# Nanobody Recognition of a Bacterial VOC Family Protein

The target was a bacterial protein of the vicinal oxygen chelate (VOC) family. Its binding site spanned strands bearing E95, W97 and R105 and loops bearing T56, D57, E81 to T84 and W91, a mix of acidic, basic and aromatic groups. All structures and binding outcomes here were predicted from modeled complexes, not measured.

Target sequence: MKLNQVTVTVDNMDAAIAFYERLGMTLIVHTHERYARFELPGGETFSLHLGDRPGTDGPALYFEVENVDTEYDRLRRAGIEFDTEPVTQSWLWREAWFSDPAGNRLCLYRAGENRRFPPWRKKG

Starting nanobody: QVQLVESGGGLVQAEGSLRLSCLVSGDVLPIIAMGWYRQAPGKQREFVARIASTGRTKYADSVRGRFTISKDNSKKTLYLQMGSLQPEDTAVYYCRLDSYYGYWGQGTQVTVSS

Folding the sequences together gives this model.
Amino acid sequence: MKLNQVTVTVDNMDAAIAFYERLGMTLIVHTHERYARFELPGGETFSLHLGDRPGTDGPALYFEVENVDTEYDRLRRAGIEFDTEPVTQSWLWREAWFSDPAGNRLCLYRAGENRRFPPWRKKG
Amino acid sequence: QVQLVESGGGLVQAEGSLRLSCLVSGDVLPIIAMGWYRQAPGKQREFVARIASTGRTKYADSVRGRFTISKDNSKKTLYLQMGSLQPEDTAVYYCRLDSYYGYWGQGTQVTVSS
């Protein structure tokens, strides 16, 4: 079983498409201004559904990058407004947080081996 | 457990001012942003203002220039200074804290009479 597709709610499809294209995603499906699907370089897919639910009620979404600081700087130059600077958290993940136009919470992160094998990994 | 408690609501005449407060209790890490939302009777909850941990602020168009969001980290308190209040600002105002999870307060009523 693989988790490789996520759908979020947005309230302005054109603004959201422009935002996620600026992040470097490729639009692969666009249906009647109500649905869009993107692919990421690794083959994961990500979809937008038009709706009126606030994005702040949705899940936080994590996007792994090789270097958070480099990608943070690149995206800031491209006009992305971040909510945090890059910070290494006490759980050993480096993170930078931002939001899409609908308020969906987004995180650039790098965790390396600490994603699956942190020192406090449950045994068994 | 994390809790958000709003205060400072009440009845005020049009063109008046109020200052809302939101006290954060419990340990929350990371704090990504905090904000205010409001809900008038029969309407959906709508965005009012947000302050990111970087200090960057954002406002709904309907309140820009009249409302000011701020925070005091030492008191663990979020504020909304509301000026030039109009009857259309009447709503229950909710505090929001964005972390890995989102947290809502229970709300405080603001009523603006004409």
């Amino acid at each position: 079983m693989k988790l490789n597709q996520v759908t979020v709610t947005v309230d302005n499809m054109d603004a959201a498409i422009a935002f996620y294209e600026r992040l470097g995603m490729t639009l692969i499906v666009h249906t009647h201004e109500r649905y869009a699907r993107f692919e990421l370089p690794g083959g994961e897919t990500f979809s937008l559904h038009l709706g009126d639910r606030p994005g702040t009620d949705g899940p936080a979404l994590y996007f792994e990058v090789e270097n958070v600081d480099t990608e943070y700087d690149r995206l800031r130059r491209a006009g992305i407004e971040f909510d945090t600077e890059p910070v290494t958290q006490s759980w050993l993940w480096r993170e930078a947080w931002f939001s899409d136009p609908a308020g969906n919470r987004l995180c650039l992160y790098r965790a390396g081996e600490n994603r699956r094998f942190p020192p406090w990994r449950k045994k068994g | 457990q994390v809790q958000l408690v709003e205060s400072g609501g009440g009845l005020v005449q049009a063109e008046g001012s109020l200052r809302l407060s939101c006290l954060v209790s419990g340990d929350v890490l990371p704090i990504i942003a905090m904000g205010w939302y409001r809900q008038a009777p029969g309407k959906q909850r709508e965005f009012v203002a947000r302050i990111a941990s970087t200090g960057r602020t954002k406002y709904a168009d309907s309140v820009r220039g009249r409302f000011t969001i701020s925070k005091d980290n030492s008191k663990k308190t979020l504020y909304l200074q509301m000026g030039s209040l109009q009857p259309e600002d009447t709503a229950v105002y909710y505090c929001r804290l964005d972390s890995y999870y989102g947290y809502w307060g229970q709300g405080t009523q603001v009523t603006v009479s004409s």

Numbering runs sequentially along each chain, without an antibody scheme. Every mutation was in the nanobody, and each mutant was compared with the baseline, the best design up to that point.

## 1. D98->N + Y100->D + G102->N

In CDR3, D98 rested against target R105 and G102 grazed it. Y100 lay against target W91, E95 and W97, hydrogen-bonding to E95 and, through its backbone, to R105. The predicted binding outlook was strongly negative, and no reliable pose emerged. An aspartate near target E95 may have been repelled, but the mutations were not tested separately.

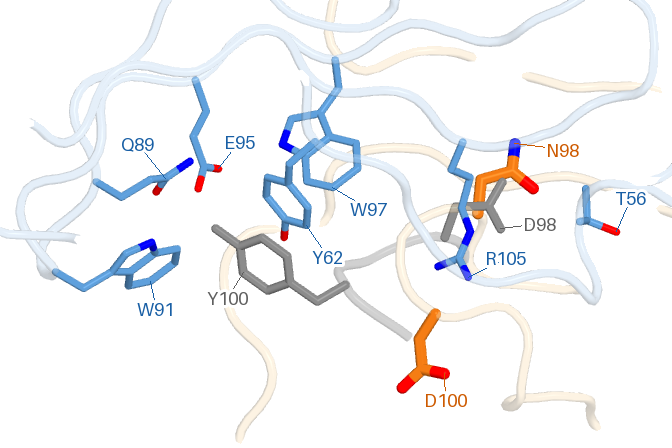
Y100->D and D98->N overlaid on the baseline pose near target E95, W97 and R105, with old side chains gray, new ones orange and target residues blue. Dashes in these pictures mark polar contacts in a single prediction; only those that persist from model to model count as bonds in the text.

## 2. D98->Y

D98 set a small acidic side chain against target R105. In the model, tyrosine seemed to hurt binding severely, leaving the nanobody's placement uncertain. Lost charge complementarity or added bulk may have been responsible in this version of CDR3.

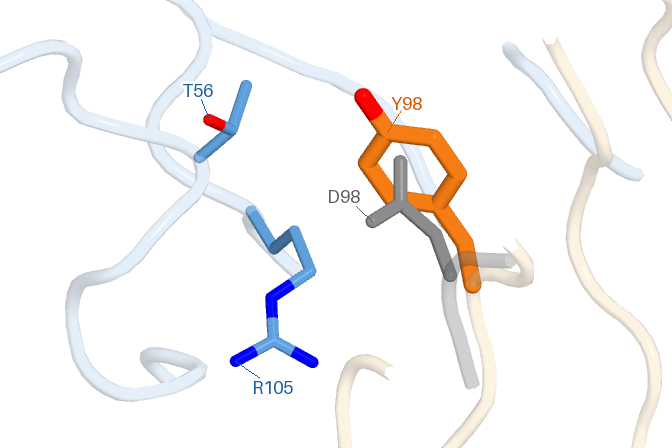
D98->Y beside target T56 and R105.

## 3. P30->A + S53->N + Y100->K

P30 in CDR1 brushed target Q89, S53 in CDR2 hydrogen-bonded to the backbone of target D83, and Y100 covered target W91, E95 and W97. Computed binding was essentially unaltered.

N53 kept the backbone pairing with D83, while A30 and K100 made only glancing contacts. Nanobody L29 settled against target W91, perhaps offsetting the lost ring. Tyrosine at 100 was evidently not indispensable.

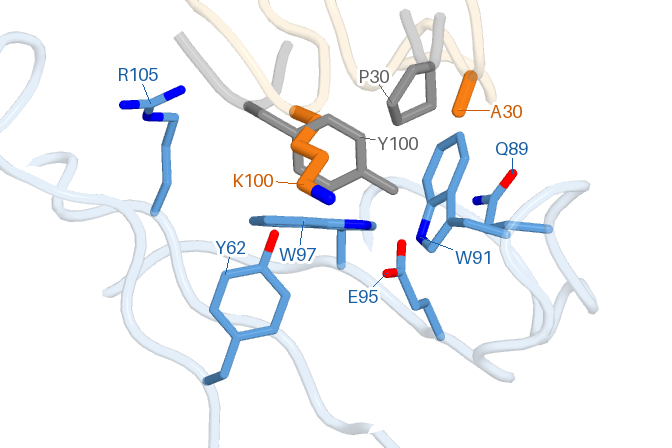
Y100->K and P30->A near target Q89, W91, E95 and W97.

## 4. I32->P

I32 in CDR1 nestled against target D83, T84 and W97. With proline there, predicted binding was far poorer, and no dependable complex formed. Proline has less reach, lacks an amide hydrogen and restricts the backbone, so it may have disturbed both the packing and the loop.

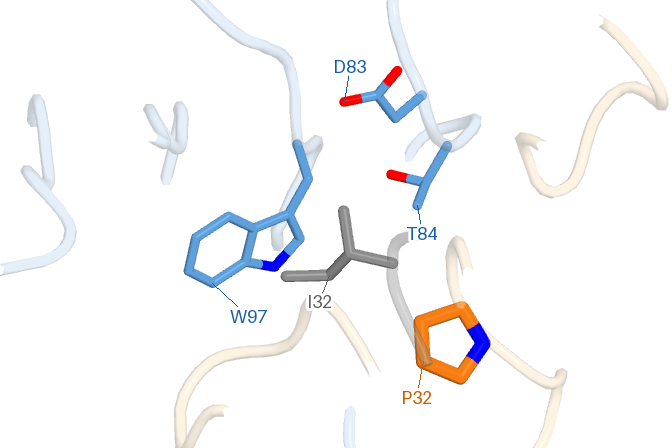
I32->P beside target D83, T84 and W97.

## 5. R96->S

R96 in CDR3 lay along target T56, hydrogen-bonded to its backbone and formed a salt bridge with target D57, although it sat near the like charge of target R105. The modeled outlook for serine was negative.

S96 made no lasting contact, and nanobody Y100 lost its packing against target E95. Nanobody Y37 reached T56 and D98 gained a salt bridge with R105, but these apparently could not make up for the missing long side chain.

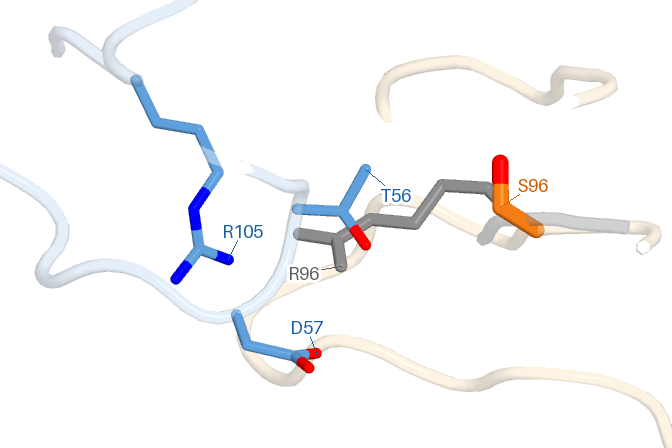
R96->S near target T56, D57 and R105.

## 6. A52->R

The methyl group of A52 in CDR2 sat against target D83. Arginine seemed very damaging to predicted binding and gave no trustworthy pose. Although its charge complements aspartate, there was probably too little room for it.

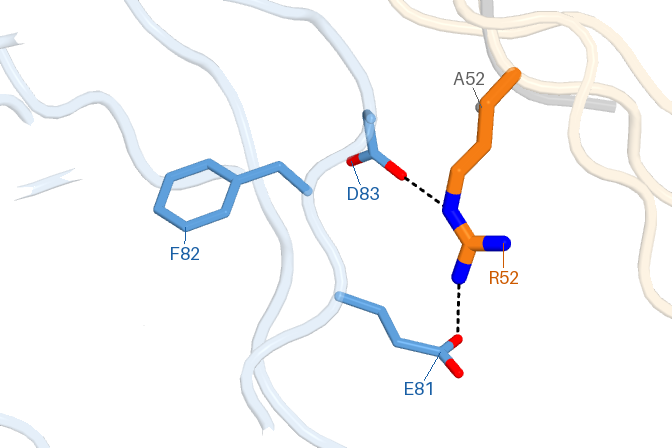
A52->R beside target E81, F82 and D83.

## 7. P30->Q + I32->M + Y100->I

P30 skimmed target Q89, I32 touched target D83, T84 and W97, and Y100 spanned target W91, E95 and W97. Computed binding was much weaker, with no settled pose. Reshaping both I32 and Y100 may have spoiled the fit around W97, though no single mutation could be blamed.

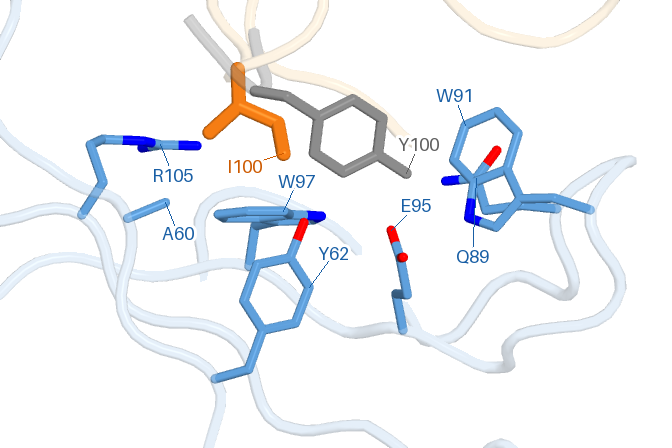
Y100->I near target W91, E95, W97 and R105.

## 8. R50->S

R50 in CDR2 formed a salt bridge with target D83 and a hydrogen bond with target S99. With serine in its place, binding was predicted to be poorer.

S50 had no persistent contact, and a new hydrogen bond from nanobody R96 to target T56 did not compensate. Serine presumably lacked the length and charge to engage D83.

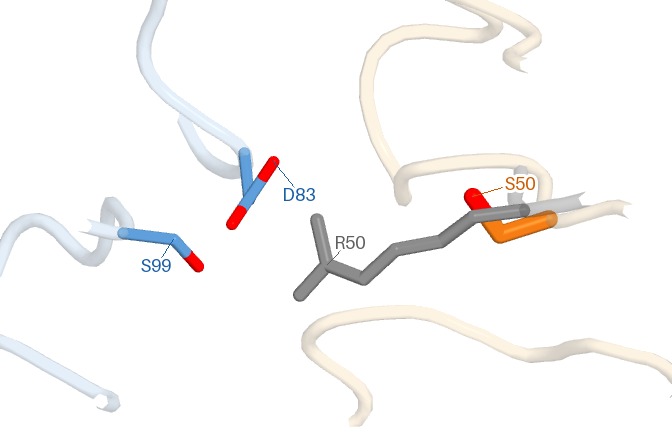
R50->S near target D83 and S99.

## 9. R50->H + T54->Y + Y100->D

R50 paired with the charge of target D83, T54 bonded backbone to backbone with D83 and touched target T84, and Y100 hydrogen-bonded to target E95. The predicted outlook was strongly negative, and the model found no convincing arrangement. Replacing arginine near one acid while adding aspartate near another was a plausible cause, though the individual effects remained unknown.

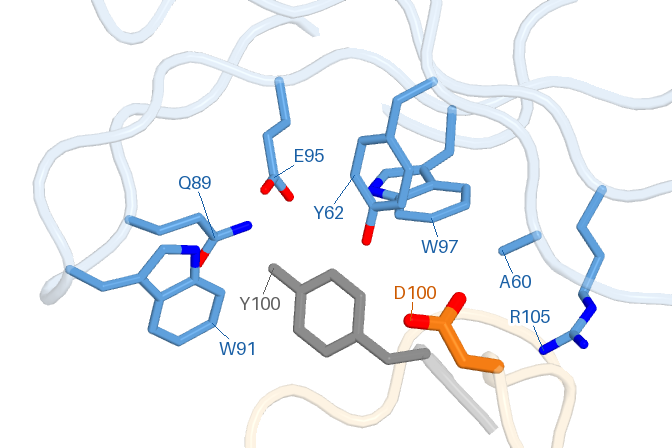
Y100->D overlaid on the baseline pose near target W91, E95, W97 and R105.

## 10. T54->I

T54 in CDR2 leaned on target T84 and shared a backbone hydrogen bond with target D83. Isoleucine seemed to help modeled binding, and this mutant became the baseline.

I54 kept the backbone bond and spread its contact over target D83, T84 and E85. Elsewhere, nanobody L29 met target W91, while S53 lost a hydrogen bond to the D83 backbone. Isoleucine is branched like threonine but larger and nonpolar, so it probably covered this loop more fully.

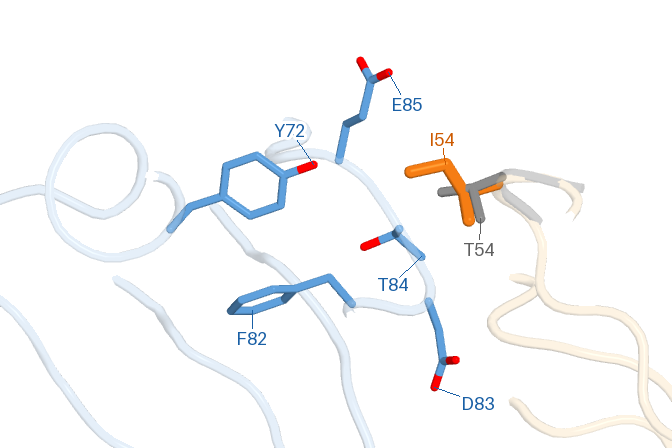
T54->I beside target D83, T84 and E85.

## 11. R96->W

R96 still lay along target T56, attracted by target D57 but close to the positive target R105. Computed binding was tighter with tryptophan, which joined I54 in the baseline.

W96 rested on T56 and hydrogen-bonded to it. Nanobody D98 gained a salt bridge with R105 and Y100 a hydrogen bond to target W97, while nanobody S99 lost its backbone bond to R105. Serine had also removed the like charge and allowed the D98 salt bridge, so tryptophan's advantage probably lay in doing so while still covering T56.

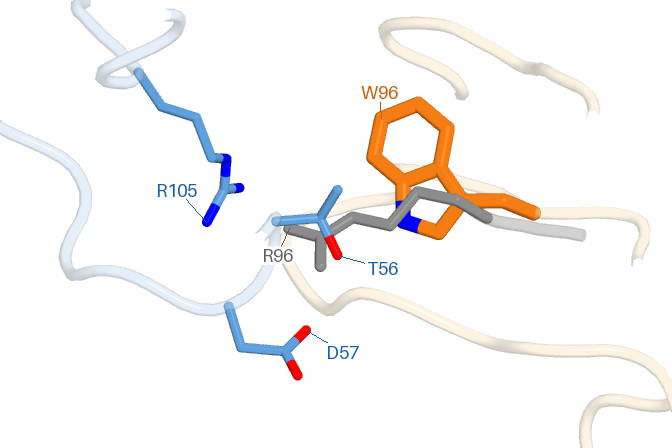
R96->W near target T56, D57 and R105.

## 12. L29->Y + Y100->V + G102->N

L29 in CDR1 touched target W91, and G102 grazed target D57. Y100 lay against target W91, E95 and W97, with hydrogen bonds to Q89, E95, W97 and R105. With these mutations, predicted binding was better, and all were carried into the baseline.

Y29 lay against W91, while V100 kept only the W97 contact and the backbone bond to R105. N102 touched target T56 and hydrogen-bonded to its backbone, as nanobody W96 lost its own hydrogen bond to that residue. Aromatic contact at 29 and polar contact at 102 may have outweighed the losses, but no mutation could be credited alone.

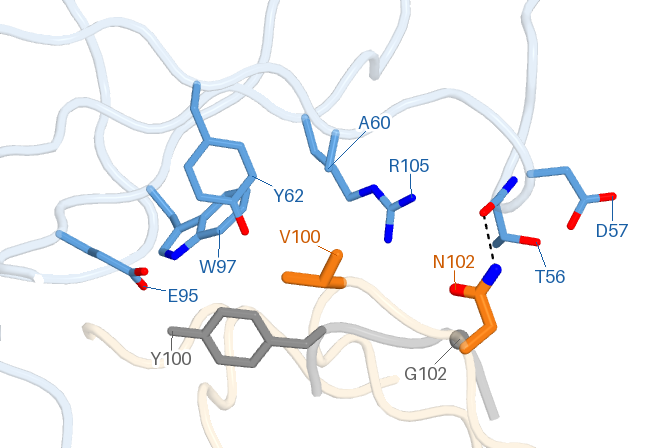
Y100->V and G102->N near target T56, W97 and R105.

## 13. D98->Y

D98 now both touched target R105 and formed a salt bridge with it. The predicted outlook for tyrosine was neutral, and the baseline kept aspartate.

Y98 contacted target T56 and R105 and hydrogen-bonded to R105 and the backbone of target G103. Nanobody P30, I32 and S99 gained contacts, but R50 lost its salt bridge with target D83, so gains and losses may have balanced. The contrast with mutant 2 suggested that tolerance here depended on the surrounding sequence.

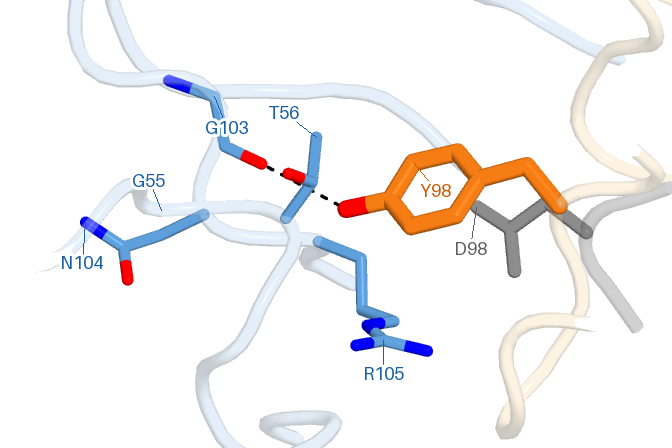
D98->Y near target T56, G103 and R105.

## 14. P30->Q + A52->R + D98->Y

P30 rested on target W91, A52 on target D83, and D98 paired with target R105. The combination seemed to hurt predicted binding badly, and no reliable pose remained. A52->R was the likeliest cause, having been disruptive alone, whereas this baseline had tolerated D98->Y. P30->Q was never tested by itself.

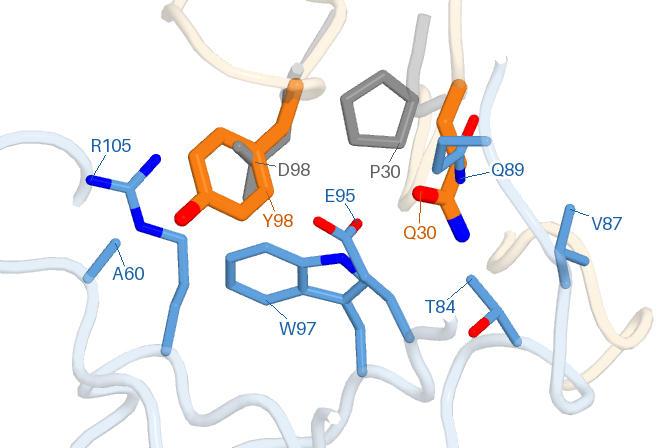
P30->Q and D98->Y overlaid on the baseline pose near target Q89, W97 and R105.

## 15. V100->F

V100 touched target W97 and hydrogen-bonded through its backbone to target R105. Computed binding was much weaker with phenylalanine.

F100 kept both interactions and also reached target Y62 and W91, so the contacts did not explain the loss. Tyrosine had fitted here in earlier designs. Perhaps a ring needed its hydroxyl near target E95, or no longer suited the interface once Y29 was present.

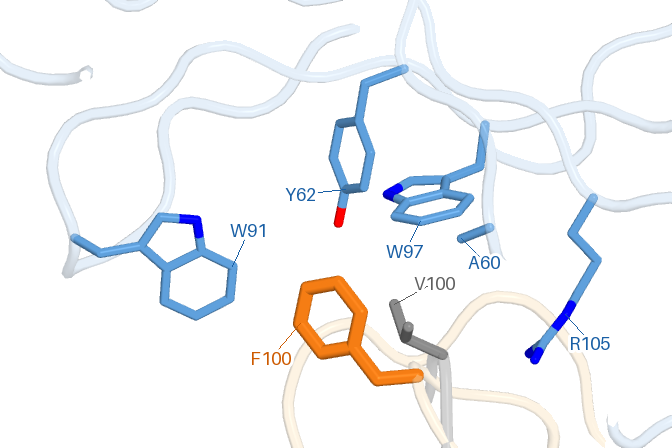
V100->F near target Y62, W91, W97 and R105.

## 16. I32->L + W96->P + V100->T

I32 lay against target D83 and W97, W96 covered target T56, and V100 touched target W97. With these replacements, binding was predicted to be far poorer, and the complex was not confidently placed. Proline may have uncovered T56 and distorted the base of CDR3, but the subtler mutations could also have contributed.

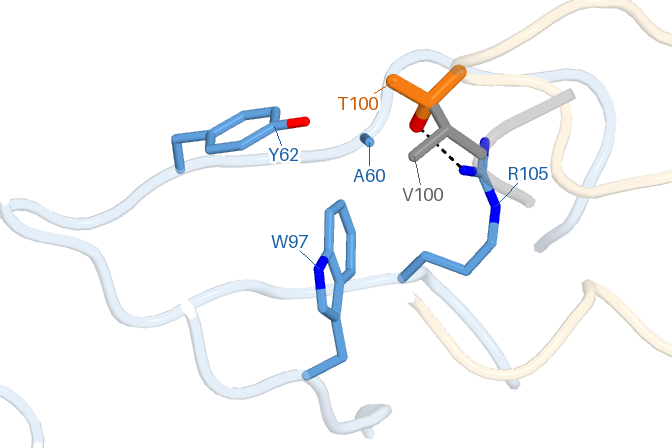
V100->T near target Y62, W97 and R105.

## What the target favored

The best design overall was mutant 12, carrying L29->Y + T54->I + R96->W + Y100->V + G102->N. Its interface was modeled with confidence, and its predicted binding was far better than that of the starting nanobody.

Final nanobody: QVQLVESGGGLVQAEGSLRLSCLVSGDVYPIIAMGWYRQAPGKQREFVARIASIGRTKYADSVRGRFTISKDNSKKTLYLQMGSLQPEDTAVYYCWLDSVYNYWGQGTQVTVSS

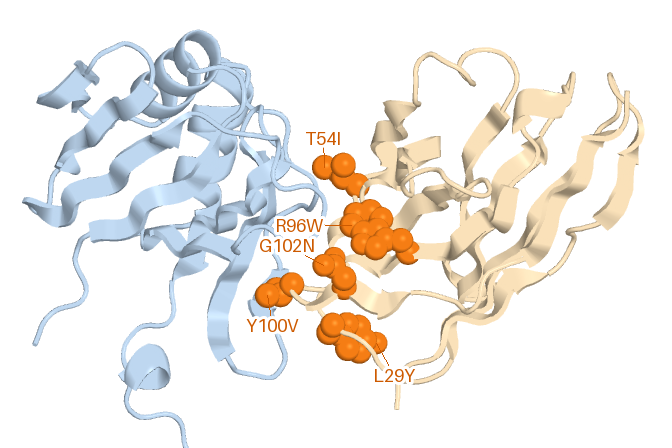
The final complex, with the target pale blue, the nanobody pale orange and side chains that differ from the start as orange spheres.

Around target D83, the predictions favored a CDR2 with long, positive side chains at 50 and 56, a small residue at 52, backbone pairing through 53 and 54, and a branched, nonpolar side chain at 54. Target T56 was best covered by a large aromatic residue at 96, accompanied by N102 and framework Y37 and W104. Nanobody D98 complemented target R105, although tyrosine was comparable in the later baseline.

On the target's aromatic patch, the preferred design placed Y29 and P30 against W91, and I32 and a compact V100 against W97. The predictions argued against proline at 32, arginine at 52, serine at 50 or 96, and phenylalanine in place of V100. Aspartate at 100 was also suspect, though it appeared only in combinations.